Antibody mutations at a PqqD family protein, followed one design at a time

The target is a PqqD family protein from Thermomonas sp.; its sequence is: MEHRRLRRSPDALATQVDGDIMMLVLSTGMYHSLSGVAARIWEVLETPSTLDEISARIAEEYGVSLEQCRMDTQAFLADLSRAGLVDDFA
The binder is an antibody Fv, a heavy variable domain (VH) and a light variable domain (VL), and the starting sequences are: VH: QVQLVQSGAEVKKPGASVKVSCKASGYFFLLYDVHWVRQAPGQGLEWMGRIRTDSGNTKYAPRLQDRVTMTRDTSTSTVYMELSSLRSEDTAVYYCASGLLLSFYWGQGTTVTVSS VL: DVVMTQSPLSLPVTLGQPASISCKSSQSLVSSDGAALFNWFQQRPGQSPRRLIYQISYRDPGVPDRFSGSGSGTDFTLKISRVEAEDVGVYYCLQSLGSLWLFGQGTRLEIK

In silico complex, binder last:
């Protein structure tokens, strides 16, 4: 996870709806919605990014400790991957 | 392991206020809106409102908006629901709940009893 | 003004027989904001609710395959193919619309 660059899955279509991000995973037909910090992490992933790069940005923007933010962001990125929204950048 | 752990049972007199806490652990607190839902004895689930944990922005059910206040403390990963001007019909189990992506969690519930 | 209406409100079922619970919204919620956020919850006696079905038809982990959800537009259905004793409880539909949560009144399932 730490050295891996993660990207938005090409299988995921996303659009902004009133400040939230609505997403459709094409292969499963599942919808997801992100807001707040979750939406911000998705915005950072417009550029393939590592866990450390994402965590540093989020910790700075939201004023949280980097160590806790990194652990929590890692868990969230794993959830995004299980939902089919994020995968490895080749 | 994800948990939403609520404060203990409360007994209040009419006209008092109650403040229930919901402490989140095992996930990124700022990612998840927290909703409050109550259930009077023998009744269904009533949505009370929600708080966005990153901004503190709230939205309340119209029926309760004059009496309910929701806050959060990001340093302790805790949300609070305060209900003022308590009446006997406010006797209920109060739940916090949160969900994102594939996940959905409920607190264990807090019984609030309003009696004279 | 959107209301979620469940029927029946009371559902006595013989063990091993199927059960079906309906949830109808007063308006279509198939907008880009809310169509995929329809859920079913189970509340066993004395417990917090737990989610059974999300996005109309997907089972949560650990939910038996005898539970299935379906529906579109304003009409949604939860089915239990063969009711077991552990299924006793109250079932709620939930439609989230933006940040609002709209619960049905609940359906009490009992073994007769």
């Amino acid at each position: 996870m730490e050295h891996r660059r993660l990207r938005r899955s090409p299988d995921a279509l996303a659009t902004q709806v009133d400040g939230d991000i609505m997403m459709l995973v094409l292969s499963t037909g599942m919808y997801h919605s992100l807001s707040g910090v979750a939406a911000r992490i998705w915005e950072v992933l417009e550029t393939p990014s590592t866990l450390d790069e994402i965590s540093a940005r989020i910790a700075e923007e939201y004023g949280v400790s980097l160590e806790q933010c990194r652990m929590d962001t890692q868990a969230f990125l794993a959830d995004l991957s299980r939902a089919g929204l994020v995968d490895d950048f080749a | 392991q994800v948990q939403l752990v609520q404060s203990g049972a409360e007994v209040k007199k009419p006209g008092a206020s109650v403040k229930v806490s919901c402490k989140a652990s095992g996930y990124f607190f700022l990612l998840y809106d927290v909703h409050w839902v109550r259930q009077a004895p023998g009744q269904g689930l009533e949505w009370m409102g929600r708080i966005r944990t990153d901004s503190g922005n709230t939205k309340y059910a119209p029926r309760l908006q004059d009496r309910v206040t929701m806050t959060r403390d990001t340093s302790t990963s805790t949300v609070y629901m305060e209900l003022s001007s308590l009446r006997s019909e406010d006797t209920a189990v109060y739940y916090c709940a949160s969900g994102l992506l594939l996940s959905f969690y409920w607190g264990q519930g807090t019984t609030v009893t309003v009696s004279s | 003004d959107v209301v979620m209406t469940q029927s029946p409100l009371s559902l006595p079922v013989t063990l091993g027989q199927p059960a079906s619970i309906s949830c109808k919204s007063s308006q279509s919620l198939v907008s880009s904001d809310g169509a995929a956020l329809f859920n079913w919850f189970q509340q066993r006696p004395g417990q917090s609710p737990r989610r059974l079905i999300y996005q109309i038809s997907y089972r949560d982990p650990g939910v038996p395959d005898r539970f299935s959800g379906s529906g579109s537009g304003t009409d949604f259905t939860l089915k239990i193919s063969r009711v077991e004793a552990e299924d006793v409880g109250v079932y709620y539909c939930l439609q989230s619309l933006g940040s609002l949560w709209l619960f049905g009144q609940g359906t009490r399932l009992e073994i007769k």

Everything here, structures and outcomes alike, is computed, not measured, and whether any of these designs really binds is unknown. Residues are numbered sequentially along each chain as shown, not by an antibody numbering scheme.

The site has two faces. VH covers a largely nonpolar surface built from target helices, with Val37, Ala38, Ile41, Ile58, Tyr62, Phe76, Leu80 and Ala83, and with the charged residues Asp72, Asp79 and Arg82 among them. VL lies along target strands, near Met22, Met30 and Tyr31. In the starting model, VH Phe28, Leu30 and Leu31 rest on the helical surface around target Val37, and VH Leu100, Leu101 and Leu102 reach the area around target His32, Phe76 and Ala83. VH Arg52 forms a salt bridge with target Asp20, and the side chain of VH Asp54 hydrogen-bonds to the backbone of target Val37. On the other face, VL Tyr54, Gln55 and Tyr58 meet target Met30, while VL Gln55 also hydrogen-bonds to the backbone of target Tyr31. This is the first working design, and each new design is compared with the working design of the moment.

Design 1 carries two mutations, VH leucine 102 to isoleucine and VL serine 32 to leucine. It is predicted to bind worse, so the starting design stays in place. VH Leu102 sits against target His32 and Ala83; isoleucine there makes only light contact with them and with Arg82. VL residue 32 has no steady contact before or after. The likely reason is that isoleucine, though equally nonpolar, has a different shape that fills this spot less well.

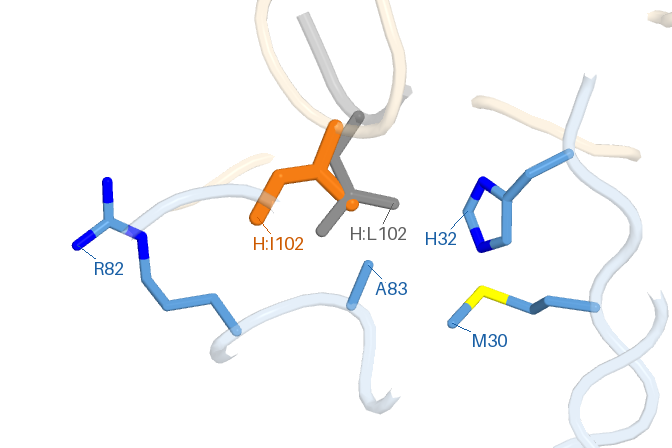
VH leucine 102 to isoleucine near target Met30, His32, Arg82 and Ala83, with the old side chain in gray, the new one in orange and the target's residues in blue. Here and below, any dashes link polar atoms that lie close in one sampled model; only those that persist from model to model count as bonds in the text.

Design 2 combines VH leucine 31 to aspartate with VH leucine 101 to phenylalanine. The pair is computed to be strongly unfavorable, and the working design is unchanged. VH Leu31 had lain against target Val37, Ala38 and Phe76, and VH Leu101 against His32, Leu34, Phe76, Asp79 and Leu80. The model no longer settles on a trustworthy placement, so there are no new contacts to compare. A charged aspartate in a nonpolar patch may be part of the problem, but the two mutations cannot be separated.

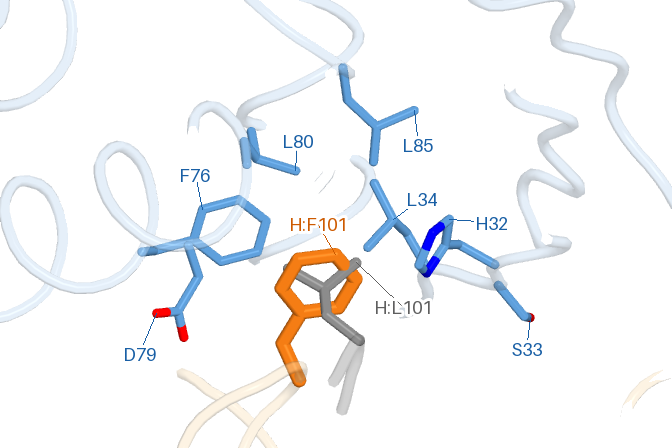
VH leucine 101 to phenylalanine near target His32, Ser33, Leu34, Phe76, Asp79, Leu80 and Leu85.

Design 3 has three mutations: VH tyrosine 27 to arginine, VH leucine 102 to proline and VL serine 32 to alanine. Together they are predicted to be severely damaging, and the starting design is kept. VH Tyr27 only grazes target Asp72, whereas arginine gains a salt bridge with Asp79 and contact with Ala75, but also comes near the like charge of Arg82. Proline 102 gives up the contacts with His32 and Ala83, keeping a faint one with Asp79. VL Ala32 adds just a light touch on Tyr31. The new salt bridge evidently does not make up for the rest, perhaps because nonpolar contact is lost at VH 102.

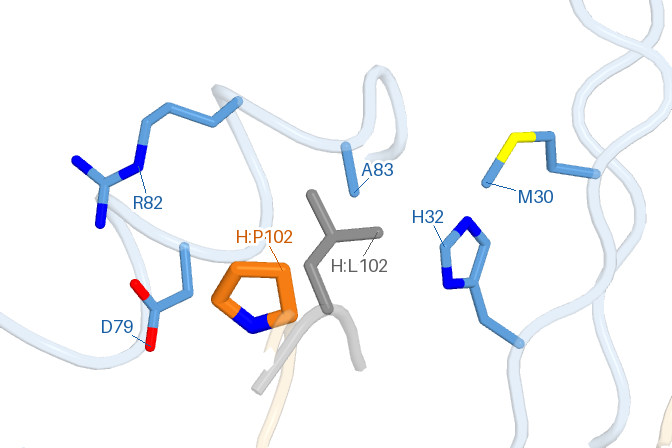
VH leucine 102 to proline near target Met30, His32, Asp79, Arg82 and Ala83.

Design 4 changes VH phenylalanine 28 to tryptophan, VH leucine 30 to phenylalanine and VH aspartate 54 to tyrosine. The trio is predicted to be tolerated, with binding about the same, and it is not carried forward. Tryptophan 28 keeps target Val37 and Asp72 but exchanges Ile58 and Cys69 for Ile41 and Thr73. Phenylalanine 30 stays against Val37. Tyrosine 54 moves its hydrogen bond from the backbone of Val37 to that of Tyr62. One large aromatic replaces another at VH 28, and nonpolar contact persists at VH 30, which may be why little changes.

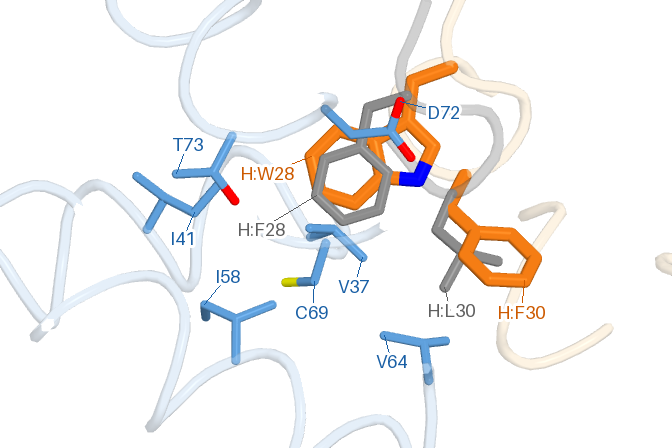
VH phenylalanine 28 to tryptophan and VH leucine 30 to phenylalanine near target Val37, Ile41, Ile58, Val64, Cys69, Asp72 and Thr73.

Design 5 pairs VH aspartate 33 to glycine with VL tyrosine 58 to threonine. It is predicted to bind better and becomes the working design. VH Asp33 made only light contact with target Ser35, and glycine makes none that lasts. VL Tyr58 had a hydrogen bond to the backbone of target Thr28 as well as contact with Met30; threonine keeps only the latter. VH Leu102 gains Asp79, while VH Leu100 and Leu101 lose Phe76. On balance these contacts do not explain the improvement.

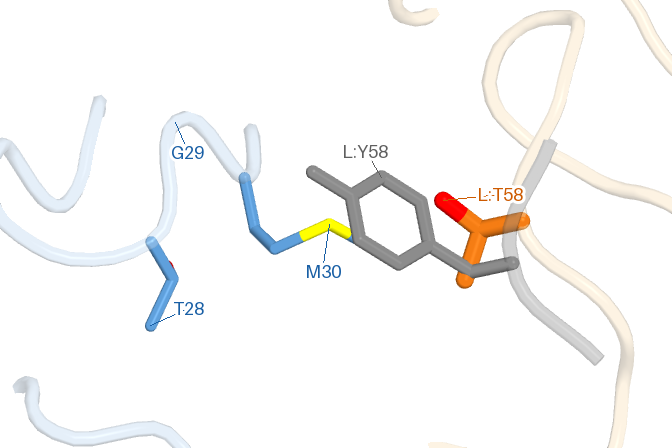
VL tyrosine 58 to threonine near target Thr28, Gly29 and Met30.

Design 6 takes VH leucine 30 to isoleucine and VH leucine 102 to isoleucine. Binding is predicted to be greatly diminished, and design 5 remains the working design. Isoleucine 30 still rests on target Val37, but isoleucine 102 exchanges Asp79 and Ala83 for Arg82. The visible change is at VH 102, again with an isoleucine whose shape may suit the spot poorly, though the pairing leaves the blame open.

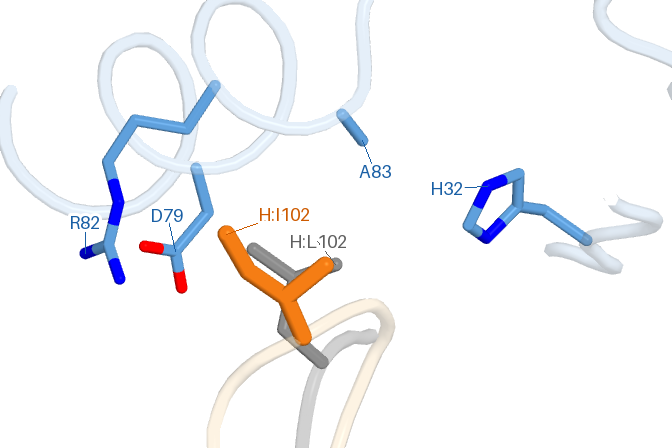
VH leucine 102 to isoleucine near target His32, Asp79, Arg82 and Ala83.

Design 7 joins VH leucine 30 to isoleucine with VL threonine 58 to valine. The modelled interface deteriorates, and the working design stands. Both new side chains keep their predecessors' contacts, with target Val37 and Met30 respectively. Nearby, VH Leu100 and Leu101 pick up Phe76, and VH Leu101 also reaches Leu34, while VH Leu102 loses Asp79 and VL Tyr54 loses Met30. With contacts both gained and lost, the model gives no clear reason for the decline.

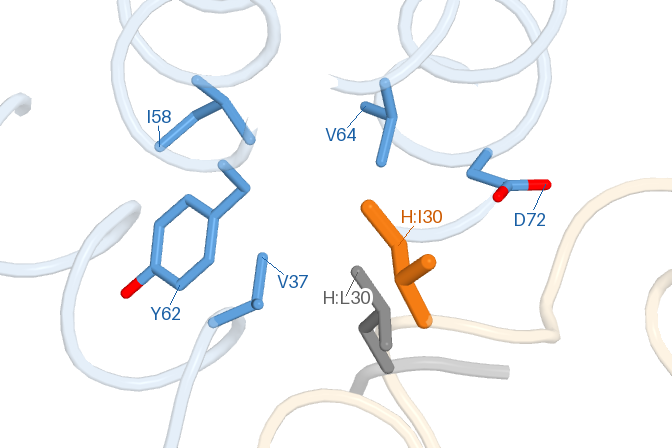
VH leucine 30 to isoleucine near target Val37, Ile58, Tyr62, Val64 and Asp72.

Design 8 makes three VL mutations: serine 31 to aspartate, aspartate 33 to phenylalanine and phenylalanine 38 to leucine. They are predicted to boost binding, and all three join the working design. The clearest change is at VL 33, where aspartate only brushed target Val17, Met22 and Tyr31. Phenylalanine covers Thr15, Met22, Met23, Leu24 and Tyr31. VL Asp31 newly meets Met22, VL Ala35 newly meets Tyr31, and residue 38 has no steady contact either way. A likely contribution is the exchange of a charged side chain for a large nonpolar one on a mostly nonpolar strand surface.

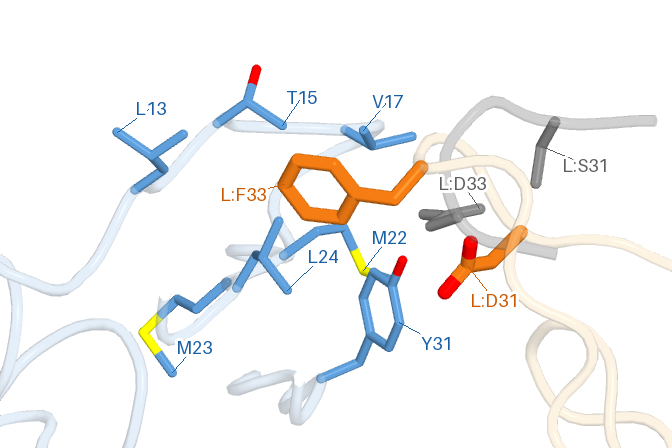
VL aspartate 33 to phenylalanine and VL serine 31 to aspartate near target Leu13, Thr15, Val17, Met22, Met23, Leu24 and Tyr31.

Design 9 brings together VH arginine 52 to histidine and VL glutamine 55 to leucine. The pair is computed to be highly unfavorable, so design 8 stays the working design. Histidine 52 loses the salt bridge with target Asp20 and makes only slight contact with Asp20 and Ser35. Leucine 55 still lies on Tyr31 but gives up Met30 and the hydrogen bond to the backbone of Tyr31. Each mutation removes a polar interaction, and either loss, or both, could account for the drop.

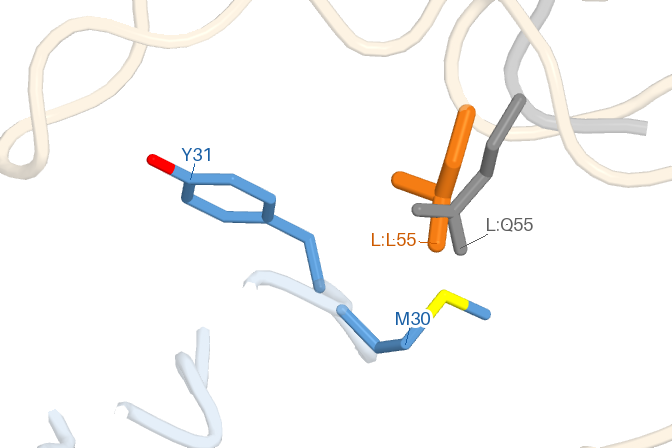
VL glutamine 55 to leucine near target Met30 and Tyr31.

Design 10 features VH arginine 52 to leucine and VL aspartate 31 to tyrosine. It is predicted to bind far worse, and the working design does not change. Leucine 52 cannot form the salt bridge with target Asp20 and only skims Ser35. VL Tyr31 keeps the contact with Met22 that aspartate had. The missing charge at VH 52 is the likelier cause, since both replacements tried there lose the same salt bridge, but a partner mutation is present each time.

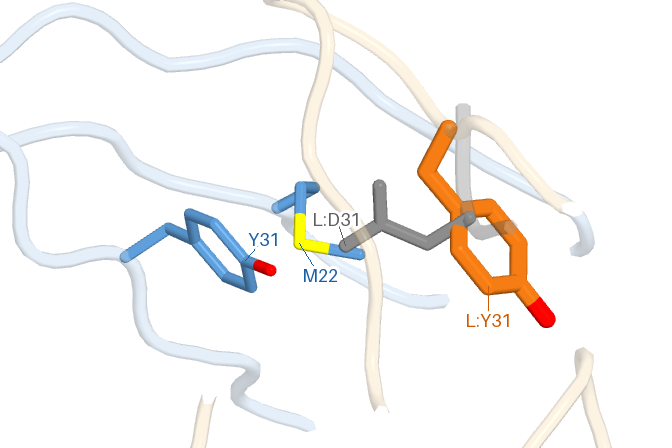
VL aspartate 31 to tyrosine near target Met22 and Tyr31.

Design 11 contains VH phenylalanine 28 to valine and VH leucine 30 to tryptophan. This combination is predicted to be very damaging, leaving the working design as it was. Valine 28 loses target Val37, Ile58 and Cys69 and keeps only a weak contact with Asp72. Tryptophan 30 holds Val37, gives up Tyr62, and gains Val64 along with contact and a hydrogen bond to Asp72. Valine is probably too small to cover the surface that phenylalanine did, and the gains at VH 30 do not compensate.

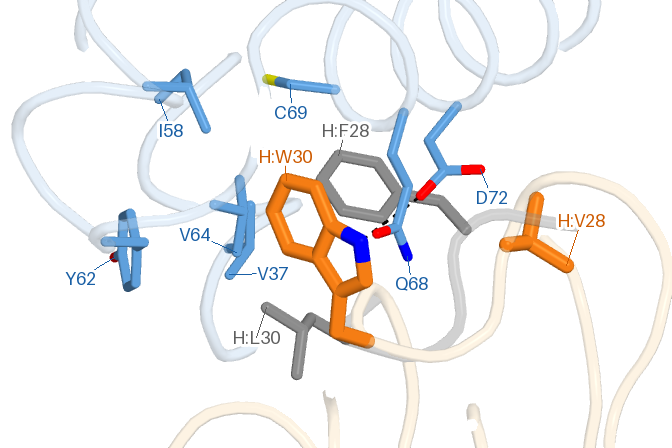
VH leucine 30 to tryptophan and VH phenylalanine 28 to valine near target Val37, Ile58, Tyr62, Val64, Gln68, Cys69 and Asp72.

Design 12 mutates VH leucine 31 to alanine and VH glycine 33 to aspartate, the latter restoring the starting residue. It is predicted to bind better and is the new working design. Alanine 31 keeps target Ala38 but gives up Val37 and Phe76, and aspartate 33 again grazes Ser35. Meanwhile, VH Phe28 exchanges Ile58 and Cys69 for Ile41 and Thr73, and VH Leu30 gains a backbone-to-backbone hydrogen bond with Val37 while losing Tyr62. The smaller side chain may leave its neighbors room to settle differently, though the share owed to each mutation is unknown.

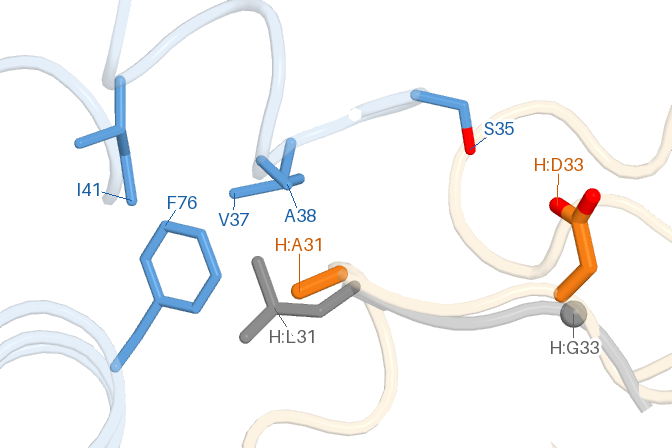
VH leucine 31 to alanine and VH glycine 33 to aspartate near target Ser35, Val37, Ala38, Ile41 and Phe76.

Design 13 tests VH leucine 102 to alanine with VL tyrosine 54 to phenylalanine. The result is a predicted loss of binding, and design 12 is retained. VH Leu102 had met target Asp79, Arg82 and Ala83; alanine has no lasting contact, and VH Leu101 also loses Ala83. VL Phe54 stays on Met30 as tyrosine did. Alanine is probably too short for this position.

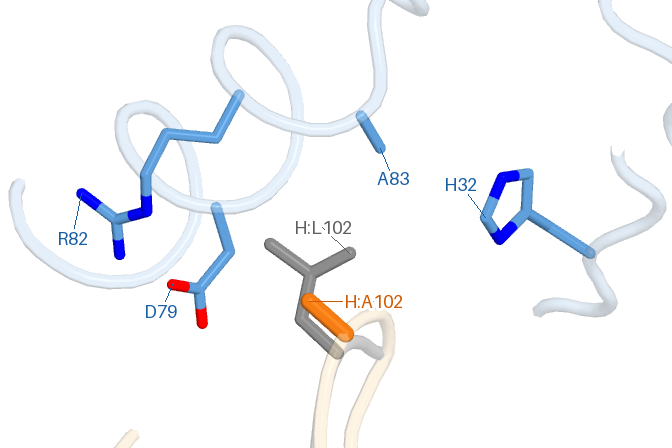
VH leucine 102 to alanine near target His32, Asp79, Arg82 and Ala83.

Design 14 includes VH phenylalanine 28 to leucine, VH alanine 31 to leucine and VL alanine 35 to glycine. Predicted binding falls sharply, and the working design holds. Leucine 28 retains target Asp72 but loses Val37, Ile41 and Thr73. Leucine 31 regains Val37 and Phe76, yet the backbone hydrogen bond between VH Leu30 and Val37 disappears. VL Gly35 barely reaches Tyr31. The loss of a large aromatic at VH 28 is a plausible contributor among three changes.

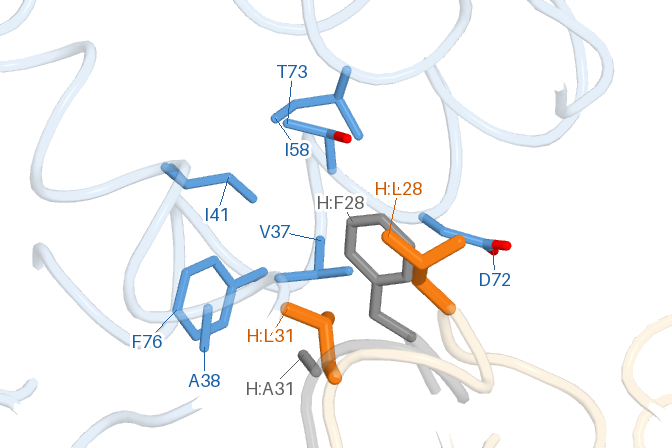
VH phenylalanine 28 to leucine and VH alanine 31 to leucine near target Val37, Ala38, Ile41, Ile58, Asp72, Thr73 and Phe76.

Design 15 sets VH alanine 31 to threonine beside VL phenylalanine 33 to aspartate. The modelled interface deteriorates badly, and design 12 remains in place. Threonine 31 touches target Val37, Ala38 and Phe76, but the backbone hydrogen bond of VH Leu30 is lost, as is the one from VH Asp54 to the backbone of Val37. VL Phe33 had spanned Leu13 to Thr15 and Met22 to Leu24, plus Tyr31; aspartate keeps a slight contact with Met22. Restoring a charge on this mostly nonpolar surface probably contributes.

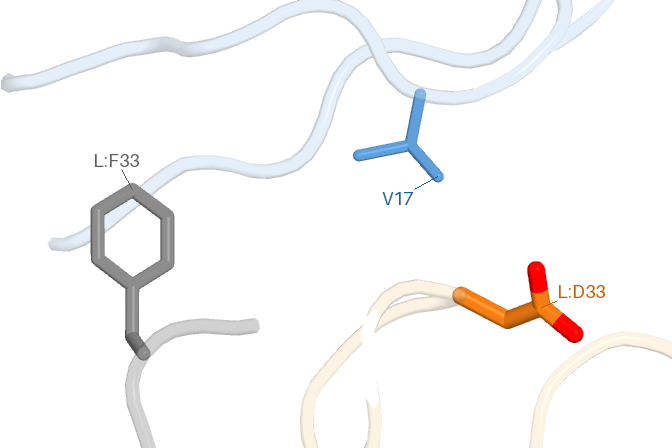
VL phenylalanine 33 to aspartate near target Val17, with the old binder laid onto the new pose.

Design 16 unites VH leucine 30 to glycine and VL glutamine 55 to leucine. It is predicted to be heavily damaging and is not adopted. Glycine 30 keeps the backbone hydrogen bond with target Val37 but has no side chain to rest on it, and VH Asp54 loses its contacts with Val37 and Tyr62. Leucine 55 still covers Met30 and Tyr31 but lacks the hydrogen bond to the backbone of Tyr31. Lost nonpolar contact on one face and lost polarity on the other are both reasonable explanations.

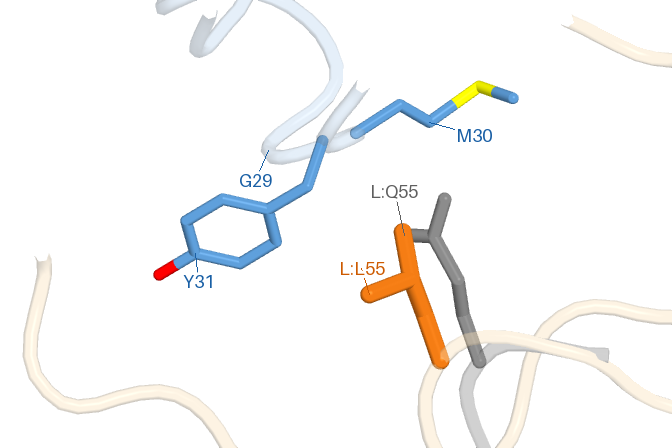
VL glutamine 55 to leucine near target Gly29, Met30 and Tyr31.

The best design overall is therefore design 12, predicted to bind far better than the start, with a confident modelled interface. It differs from the start by VH leucine 31 to alanine and by VL serine 31 to aspartate, aspartate 33 to phenylalanine, phenylalanine 38 to leucine and tyrosine 58 to threonine. Its sequences are: VH: QVQLVQSGAEVKKPGASVKVSCKASGYFFLAYDVHWVRQAPGQGLEWMGRIRTDSGNTKYAPRLQDRVTMTRDTSTSTVYMELSSLRSEDTAVYYCASGLLLSFYWGQGTTVTVSS VL: DVVMTQSPLSLPVTLGQPASISCKSSQSLVDSFGAALLNWFQQRPGQSPRRLIYQISTRDPGVPDRFSGSGSGTDFTLKISRVEAEDVGVYYCLQSLGSLWLFGQGTRLEIK

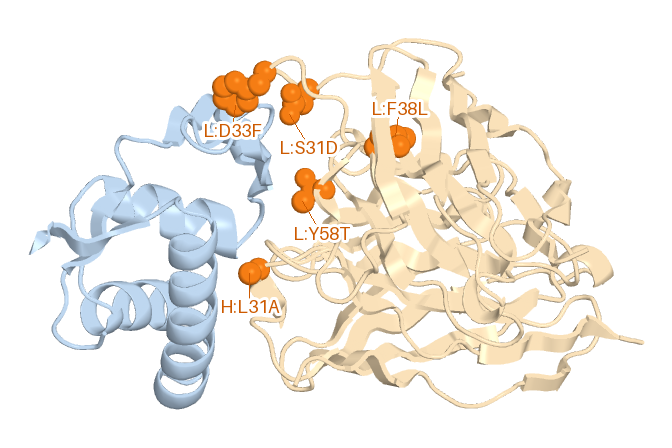
The whole final complex, with the target in pale blue, the binder in pale orange and the side chains that differ from the start as orange spheres.

What does this target want from a binder? On the helical face, the predictions favor a large aromatic at VH 28: phenylalanine and tryptophan hold up, while the designs with valine or leucine do far worse. VH 30 favors a nonpolar side chain against target Val37. Leucine serves well and phenylalanine appears tolerated, but isoleucine, tryptophan and glycine all occur in weaker designs. VH 31 seems to favor small, nonpolar alanine, VH 101 keeps its leucine, and VH 102 favors leucine over isoleucine, proline or alanine.

Polar anchors matter too. The predictions favor arginine at VH 52, facing target Asp20, and glutamine at VL 55, where leucine appears only in much weaker designs. On the strand face, they favor phenylalanine at VL 33, across target Met22, Met23 and Leu24, and a residue touching Met30 at VL 54 and VL 58, with threonine the best so far at the latter. The things to avoid are charge on the nonpolar patches, undersized side chains at VH 28 and VH 102, and the loss of the polar anchors. Because every design combines mutations, these are leanings drawn from predictions, not the proven effects of single residues.